# Designing a minibinder against a Wolbachia repeat protein

Our target is a tetratricopeptide repeat protein from Wolbachia, or possibly one domain of it. The site is a helical surface near its C-terminus, where leucines lie among arginines and lysines.

The target sequence: MITRKKKTLLERALPISEKHYGPDYFEVAAILTNLSSSYGTLGNHNKQKELLERTLTIKEKHYGPDHFEVARTLANLGNSYRALGTPQKAKELLERALPVLRTCLKSS

The starting binder, 91 residues long: MSEEQREIVKKMIDIVERFLESGDSSPEQRKEFARQVMDVVDESGFRFNFDSDDVSMRQLEVNIVLGIIFAVEGNKEEVERILRELRSLLQ

A model of the two together, with the target as the first chain:
């Protein structure tokens, strides 16, 4: 119930943010992240995957490949692939995320 | 599941329970809990395969990584879900 309302609001916000900032701006990634979470909660793992793939591209450009936010997106994307029954793709993404998480946890 | 794997799961449950029982936690405290989870994995010789034929082990591996992320974010609701899944593995 709350998740469907959140999804609807984010779907309305997304094109407004894209028009205002441009489709690859960092604020768009925040909306895409939250929207992907809503779709995952509702069981639509295909849509979750699509949004996270786009989110990953934006965050990699913004943060570089070795940032916690990129590892966060890689892990959630890997989980979406696992849920869709493609464990080899999930493995690739999680293997990339894990060393970044280790590095981030070791530094203050 | 092997006895070594069961011991890893029990240690992770301890860390996760302590995290959930804490009140408001600072970003540094949340990071410390996440580090403790990673240390259990690293010290035990557990190796992430992510492609094990055992579905429960693939889910455990994913949930360890997600649990670290959710703990750093302070998302206790998702950490509670992870705890329930960890407990179910010991049954």
């Amino acid at each position: 119930m709350i998740t469907r309302k959140k999804k609807t609001l984010l779907e309305r916000a997304l094109p407004i943010s894209e028009k205002h900032y441009g489709p690859d701006y960092f604020e768009v990634a925040a909306i895409l992240t939250n929207l992907s979470s809503s779709y995952g909660t509702l069981g639509n793992h295909n849509k979750q995957k699509e949004l996270l793939e786009r989110t990953l591209t934006i965050k990699e450009k913004h943060y570089g490949p070795d940032h916690f936010e990129v590892a966060r997106t890689l892990a959630n994307l890997g989980n979406s692939y696992r849920a869709l029954g493609t464990p080899q793709k999930a493995k690739e993404l999680l293997e990339r995320a894990l060393p970044v998480l280790r590095t981030c946890l070791k530094s203050s | 599941m092997s006895e070594e794997q069961r011991e890893i799961v029990k240690k992770m449950i301890d860390i996760v329970e302590r995290f959930l029982e804490s009140g408001d936690s600072s970003p540094e405290q949340r990071k410390e809990f996440a580090r403790q989870v990673m240390d259990v994995v690293d010290e035990s010789g557990f190796r992430f395969n992510f492609d094990s034929d055992d579905v429960s082990m693939r889910q455990l591996e994913v949930n360890i990584v997600l649990g670290i992320i959710f703990a750093v974010e302070g998302n206790k609701e998702e950490v509670e879900r992870i705890l329930r899944e960890l407990r179910s593995l010991l049954q």

Every structure and binding effect here is a computed estimate, presumably reasonable but never measured. Each trial alters the best design so far, which we call the template.

## Helix 2, helix 3 and the loop between them

Trial 1 makes two substitutions in the binder, Lys31Glu and Ile69Glu. Lys31, in helix 2, hydrogen-bonds to the backbone of target Cys104 and Ser107; Ile69, in helix 3, rests against target Phe68, Arg72 and Leu101. Predicted binding is sharply reduced, and no reliable pose emerges. Glutamate cannot donate lysine's hydrogen bonds and suits a greasy patch poorly, so either change could be responsible.

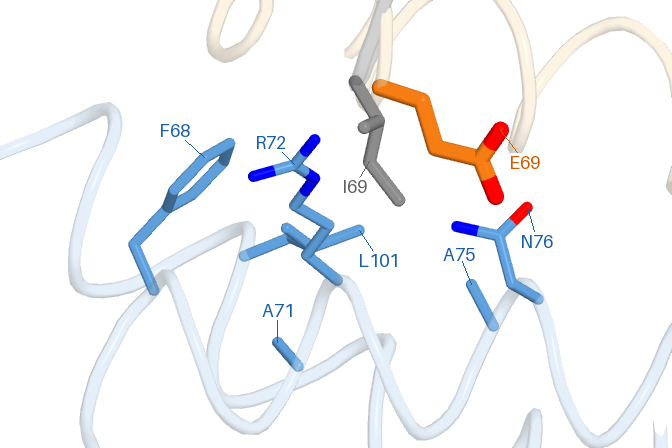
Ile69Glu overlaid on the template's pose near target Phe68, Arg72 and Leu101, with the old side chain gray, the new one orange and target residues blue. Each close-up shows one of several predicted models, with close polar atoms joined by dashes; a bond that most other predictions lack is treated as absent in the text.

Trial 2 pairs Arg35Leu with Asp42Leu. Arg35 hydrogen-bonds to the backbone of target Leu105, and Asp42 forms a salt bridge with target Arg102. The variant is expected to be a much weaker binder. Its placement is uncertain, but leucine can supply neither polar interaction.

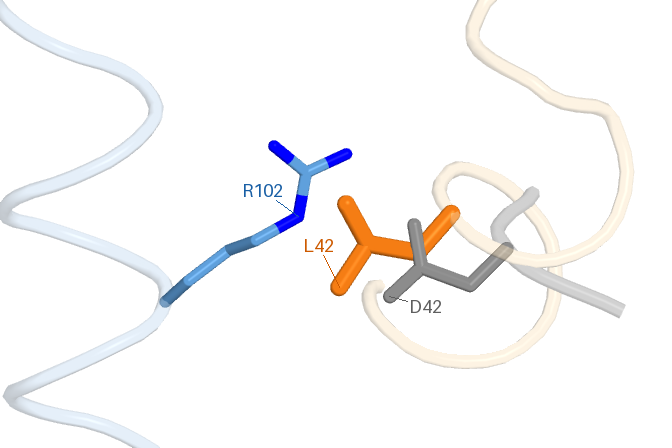
Asp42Leu overlaid on the template's pose beside target Arg102.

Trial 3 combines Phe50Glu and Glu73Asp. Phe50 reaches from the loop to target Lys91, Leu94 and Glu95, while Glu73 pairs with target Arg72. This design is predicted to bind far more weakly, without a convincing pose. Losing the ring, shortening the acid, or both may be at fault.

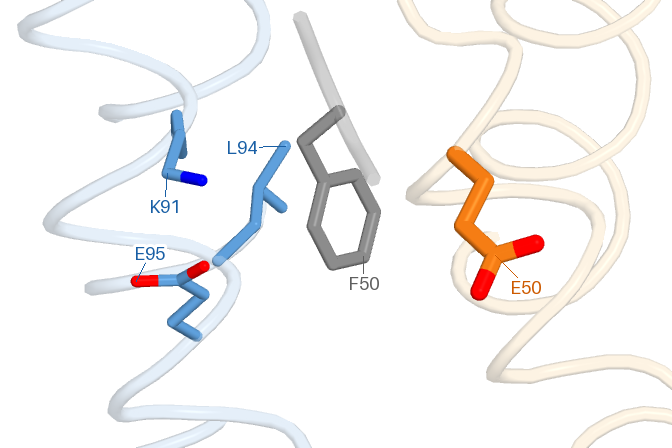
Phe50Glu overlaid on the template's pose near target Lys91, Leu94 and Glu95.

Trial 4 is Lys31Ser alone, replacing the lysine that touches target Leu105 and bonds to the neighboring backbone. Predicted binding is greatly reduced, and the complex becomes uncertain. Serine is probably too short to reach the carbonyls at the end of the target's helix.

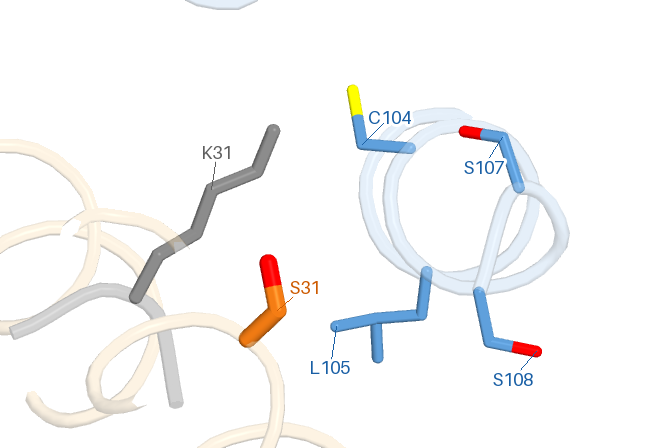
Lys31Ser beside target Cys104, Leu105 and Ser107.

In trial 5, Asp42Gly replaces the partner of target Arg102, and Phe48Ala replaces a loop residue lying on target Leu98. We expect a far weaker binder. No dependable pose remains; the lost charge, the lost ring and glycine's flexibility in a helix are all plausible causes.

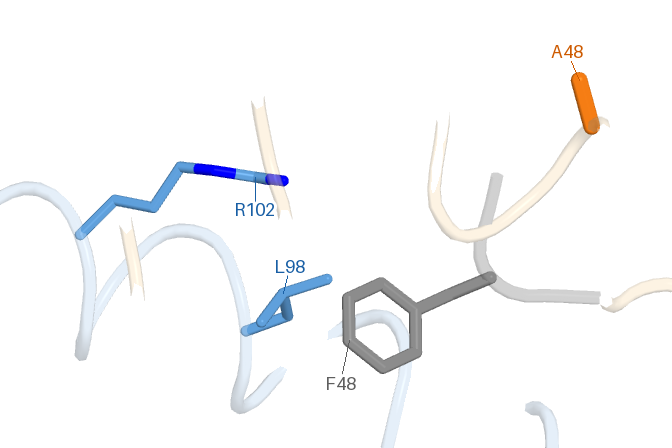
Phe48Ala overlaid on the template's pose near target Leu98 and Arg102.

Trial 6 brings Val65Met and Ile68Ala to helix 3. Val65 only grazes target Ala75, Leu94, Leu98 and Leu101, and Ile68 brushes target Leu105. The pair is predicted to bind more weakly. Met65 now meets target Leu94 and Leu98, but Ala68 makes no lasting contact, the binder shifts, and Phe48 leaves target Leu98. The new packing may come at the expense of the old.

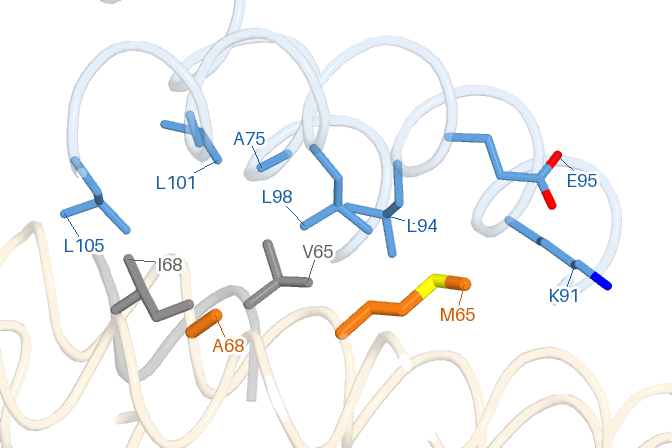
Val65Met and Ile68Ala with target Leu94, Leu98, Leu101 and Leu105.

Trial 7, Ile69Pro, changes the residue facing target Phe68, Arg72 and Leu101. Predicted binding falls steeply, with no trustworthy pose. Proline lacks a backbone amide hydrogen and probably distorts helix 3 while covering less of the patch.

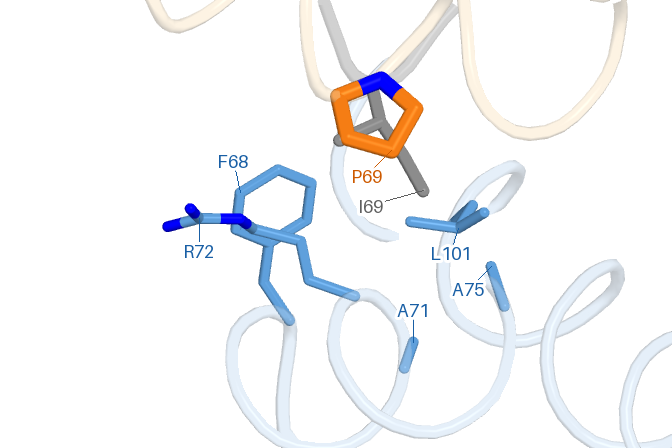
Ile69Pro overlaid near target Phe68, Arg72 and Leu101.

Trial 8 joins Phe50Tyr, at the ring touching target Leu94, with Leu66Trp, at the leucine against target Ala75 and Asn79. The result is expected to be a much weaker binder, and its position is unresolved. Both side chains grow, so crowding is plausible, though we cannot say where.

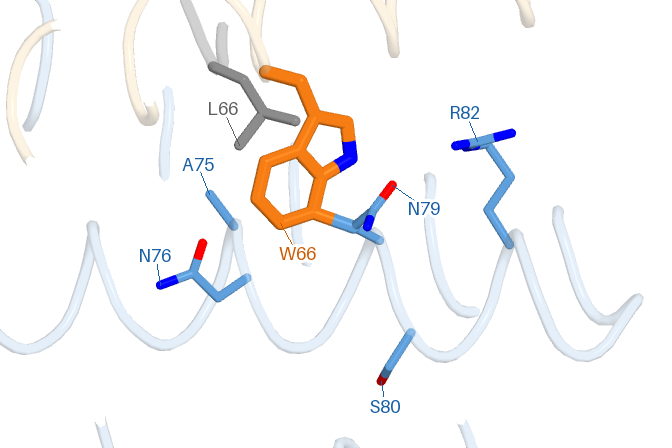
Leu66Trp overlaid near target Ala75, Asn76 and Asn79.

## Helix 1 and the binding face

Trial 9, Met12Ala, alters a helix 1 residue with no persistent target contact. Predicted binding is improved, and this becomes the template. Ala12 makes no such contact either. Elsewhere, Arg58 gains contact with target Pro87 and Ile68 with target Leu105, while Ala34 loses that leucine. The binder's helices may settle differently, but the contacts offer no direct explanation.

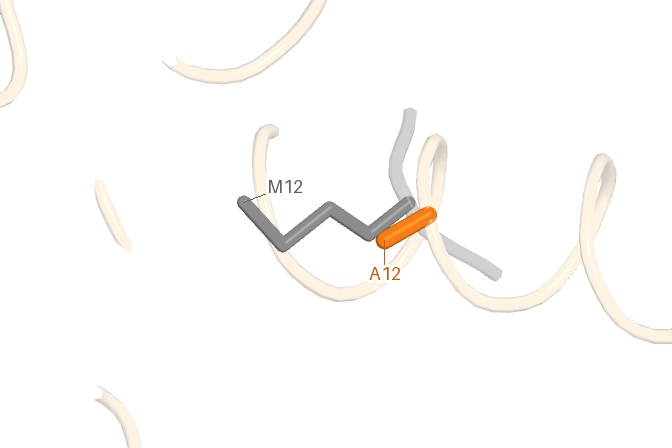
Met12Ala, with no target residue near enough to draw.

Trial 10 combines Lys31Ser and Leu66Pro. Lys31 bonds to the target's C-terminal backbone, and Leu66 lies on target Ala75, Asn76 and Asn79. The variant is predicted to bind much more weakly. In a shifted pose, Ser31 merely skims target Leu105, and Pro66 meets target Asn79 and Leu94. Serine was costly alone on the earlier template, and proline may add helix strain.

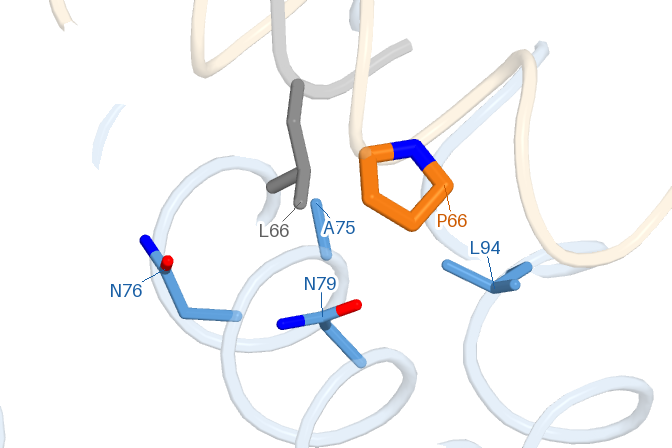
Leu66Pro among target Ala75, Asn76, Asn79 and Leu94.

Trial 11 makes Phe48Met and Asp51Asn in the loop, where Phe48 covers target Leu98 and Asp51 forms a salt bridge with target Lys91. Predicted binding is strongly reduced. Both replacements still touch those partners, but the salt bridge is gone and Phe50 loses target Leu98. Charge and ring shape may both matter here.

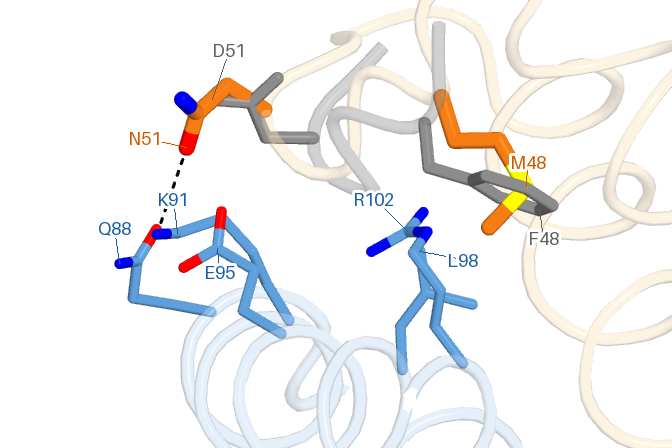
Asp51Asn and Phe48Met near target Lys91 and Leu98.

Trial 12 introduces Asp42Glu and Ile69Phe. Asp42 pairs with target Arg102, and Ile69 touches target Phe68, Arg72 and Leu101. This design is expected to be a stronger binder, and both substitutions enter the template. Glu42 keeps the salt bridge, while Phe69 keeps isoleucine's partners and adds target Ala71, Ala75 and Ala97. Those small alanines seem to leave room for a ring, although we cannot divide the credit between the substitutions.

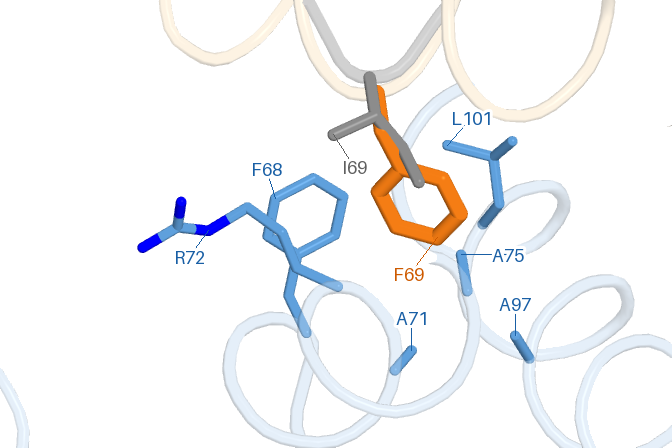
Ile69Phe against target Phe68, Ala71, Arg72, Ala75, Ala97 and Leu101.

## Helix 4 and the edges of the site

Trial 13 is Glu78Asn, at a helix 4 residue that just grazes target Ser37. Predicted binding is essentially unchanged, so the template stays. Asn78 makes the same glancing contact, suggesting that this charge contributes little.

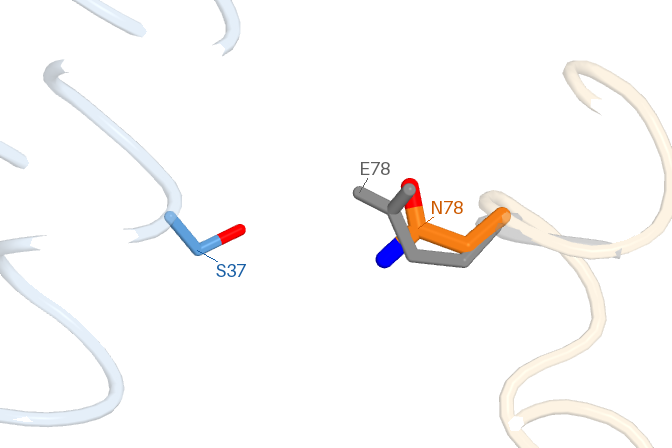
Glu78Asn near target Ser37.

Trial 14 couples Glu42Asp, at the salt bridge to target Arg102, with Arg81Ile, at a helix 4 position without a stable target contact. It is predicted to bind far more weakly. Yet Asp42 retains the bridge and Ile81 stays off the target, so the contacts do not explain the loss. Glutamate's reach may matter, or Arg81 may support the binder's fold.

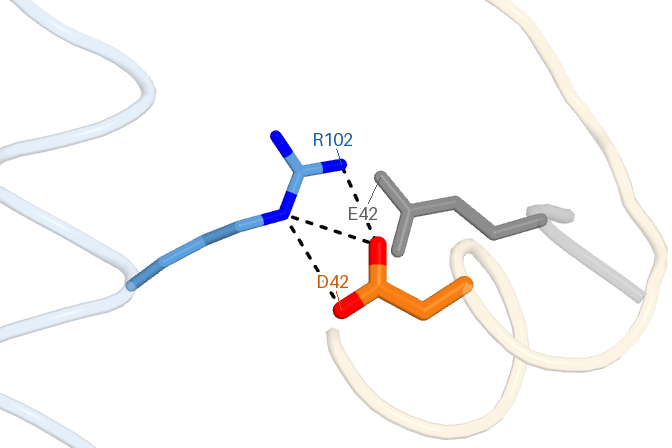
Glu42Asp beside target Arg102.

Trial 15, Val72Tyr, enlarges a helix 3 residue touching target Phe68. We expect a weaker binder. Tyr72 additionally reaches target Cys104 and Leu105, but Phe50 loses target Leu98, Asp51 loses target Lys91 and Gln59 loses target Arg82. Bulk at one end may loosen the other.

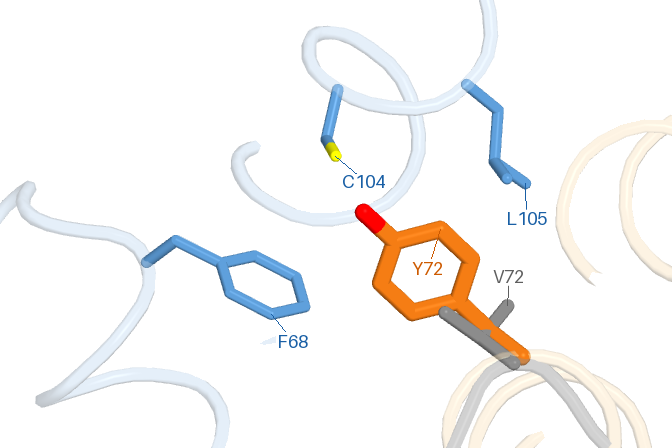
Val72Tyr near target Phe68, Cys104 and Leu105, with the old binder overlaid on the new pose.

Trial 16 is Arg58Ile, where the helix 3 arginine lies against target Pro87. Predicted binding is heavily reduced, and no credible pose is found. A short, branched side chain may miss the proline or disturb the helix, though one small contact hardly explains so large a change.

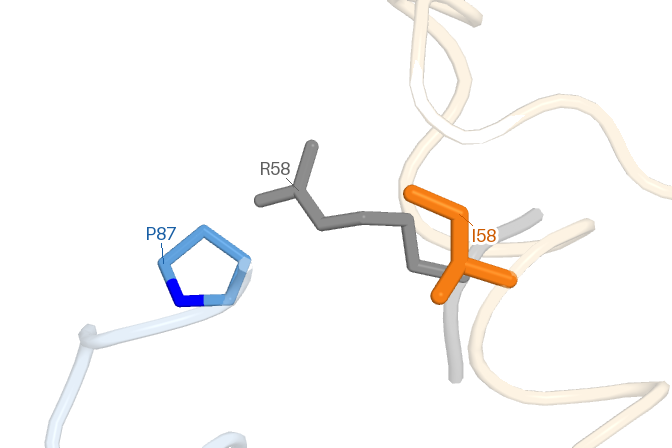
Arg58Ile overlaid on the template's pose beside target Pro87.

## The loop and the supporting helices

Trial 17 makes Phe50Glu alone, replacing the ring that now touches target Lys91, Leu94, Glu95 and Leu98. The variant is predicted to bind much more weakly. Glu50 holds no lasting contact, the binder moves, and Phe48 and Asp51 lose their packing too. The ring appears to anchor the loop, whereas an acid suits neither the leucines nor target Glu95.

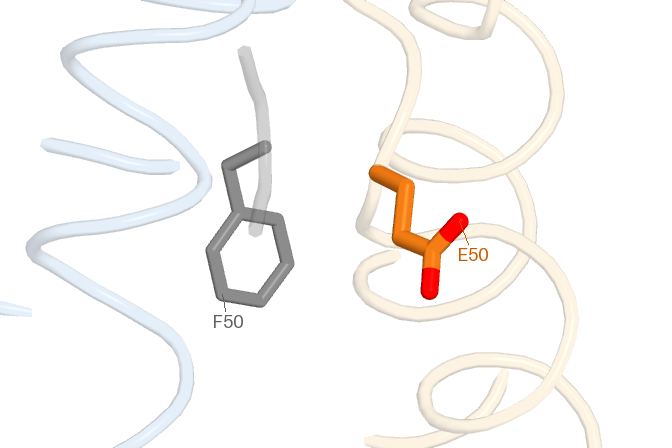
Phe50Glu, with the old binder overlaid on the new pose and no target residue near enough to draw.

Trial 18, Gln29Glu, changes a helix 2 residue that does not regularly touch the target. Predicted binding stays about the same, and we keep the template. Glu29 also remains clear, which probably explains why the charge is tolerated.

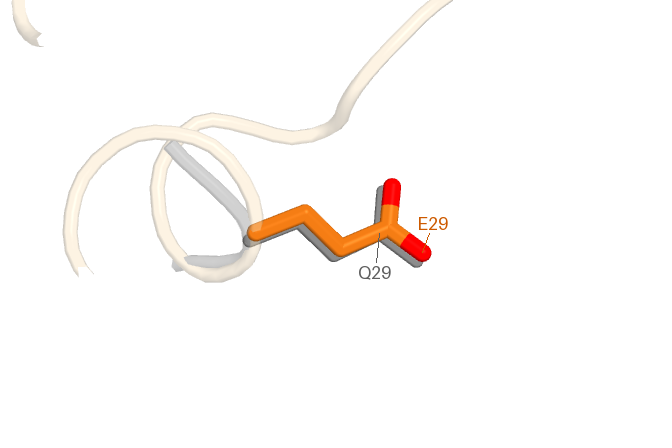
Gln29Glu, with no target residue within drawing range.

Trial 19, Ile82Val, trims a helix 4 residue with no sustained target contact. Predicted binding is effectively unchanged, and the template stands. Val82 remains off the interface, and a new salt bridge from binder Glu77 to target Lys6 brings no evident benefit.

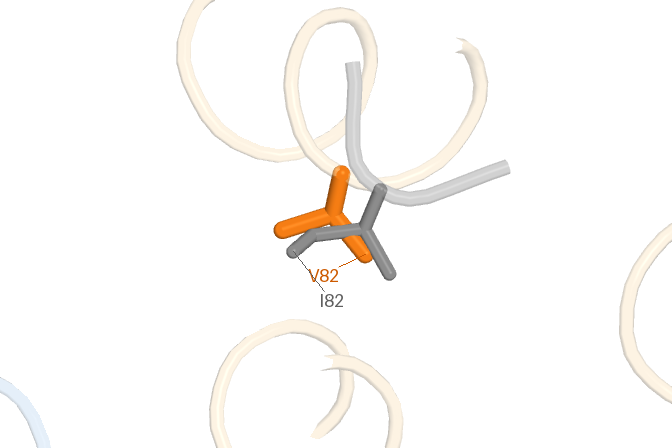
Ile82Val, with no target residue close enough to show.

## What this target wants

The best design comes from trial 12 and carries Met12Ala, Asp42Glu and Ile69Phe. It is predicted to bind much more tightly than the starting binder, with a confidently modelled interface.

Its sequence: MSEEQREIVKKAIDIVERFLESGDSSPEQRKEFARQVMDVVEESGFRFNFDSDDVSMRQLEVNIVLGIFFAVEGNKEEVERILRELRSLLQ

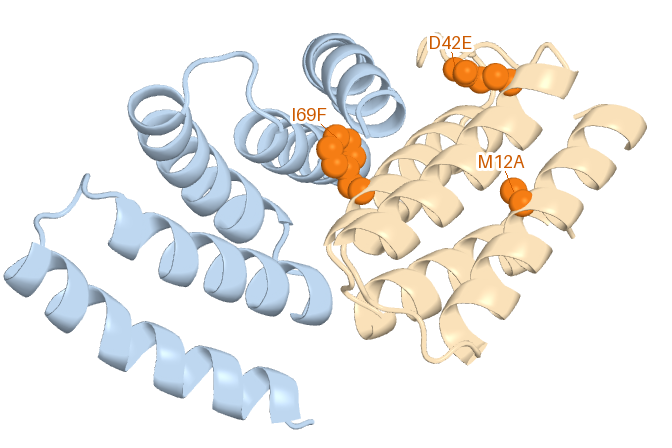
The whole final complex, with the target pale blue, the binder pale orange and side chains differing from the start as orange spheres.

The predictions favor a hydrophobic center on the binder: Phe69 over the target's alanines and Leu101, Phe50 against target Leu94 and Leu98, and Phe48, Met38 and Leu66 packing alongside. Around it they favor long side chains, with Lys31 and Arg35 donating hydrogen bonds to the target's C-terminal backbone and Arg58 reaching target Pro87. Acidic Glu42, Asp51 and Glu73 face target Arg102, Lys91 and Arg72. Single substitutions support binder positions 31, 50, 58 and 69 most directly, along with an indirect gain from Ala12; the other assignments rest on paired changes or modelled contacts.

The predictions disfavor acids in the hydrophobic center, proline in helix 3, shortening Lys31 or Arg58, and tyrosine in place of Val72. Above all, they favor filling available space while preserving the surrounding contacts.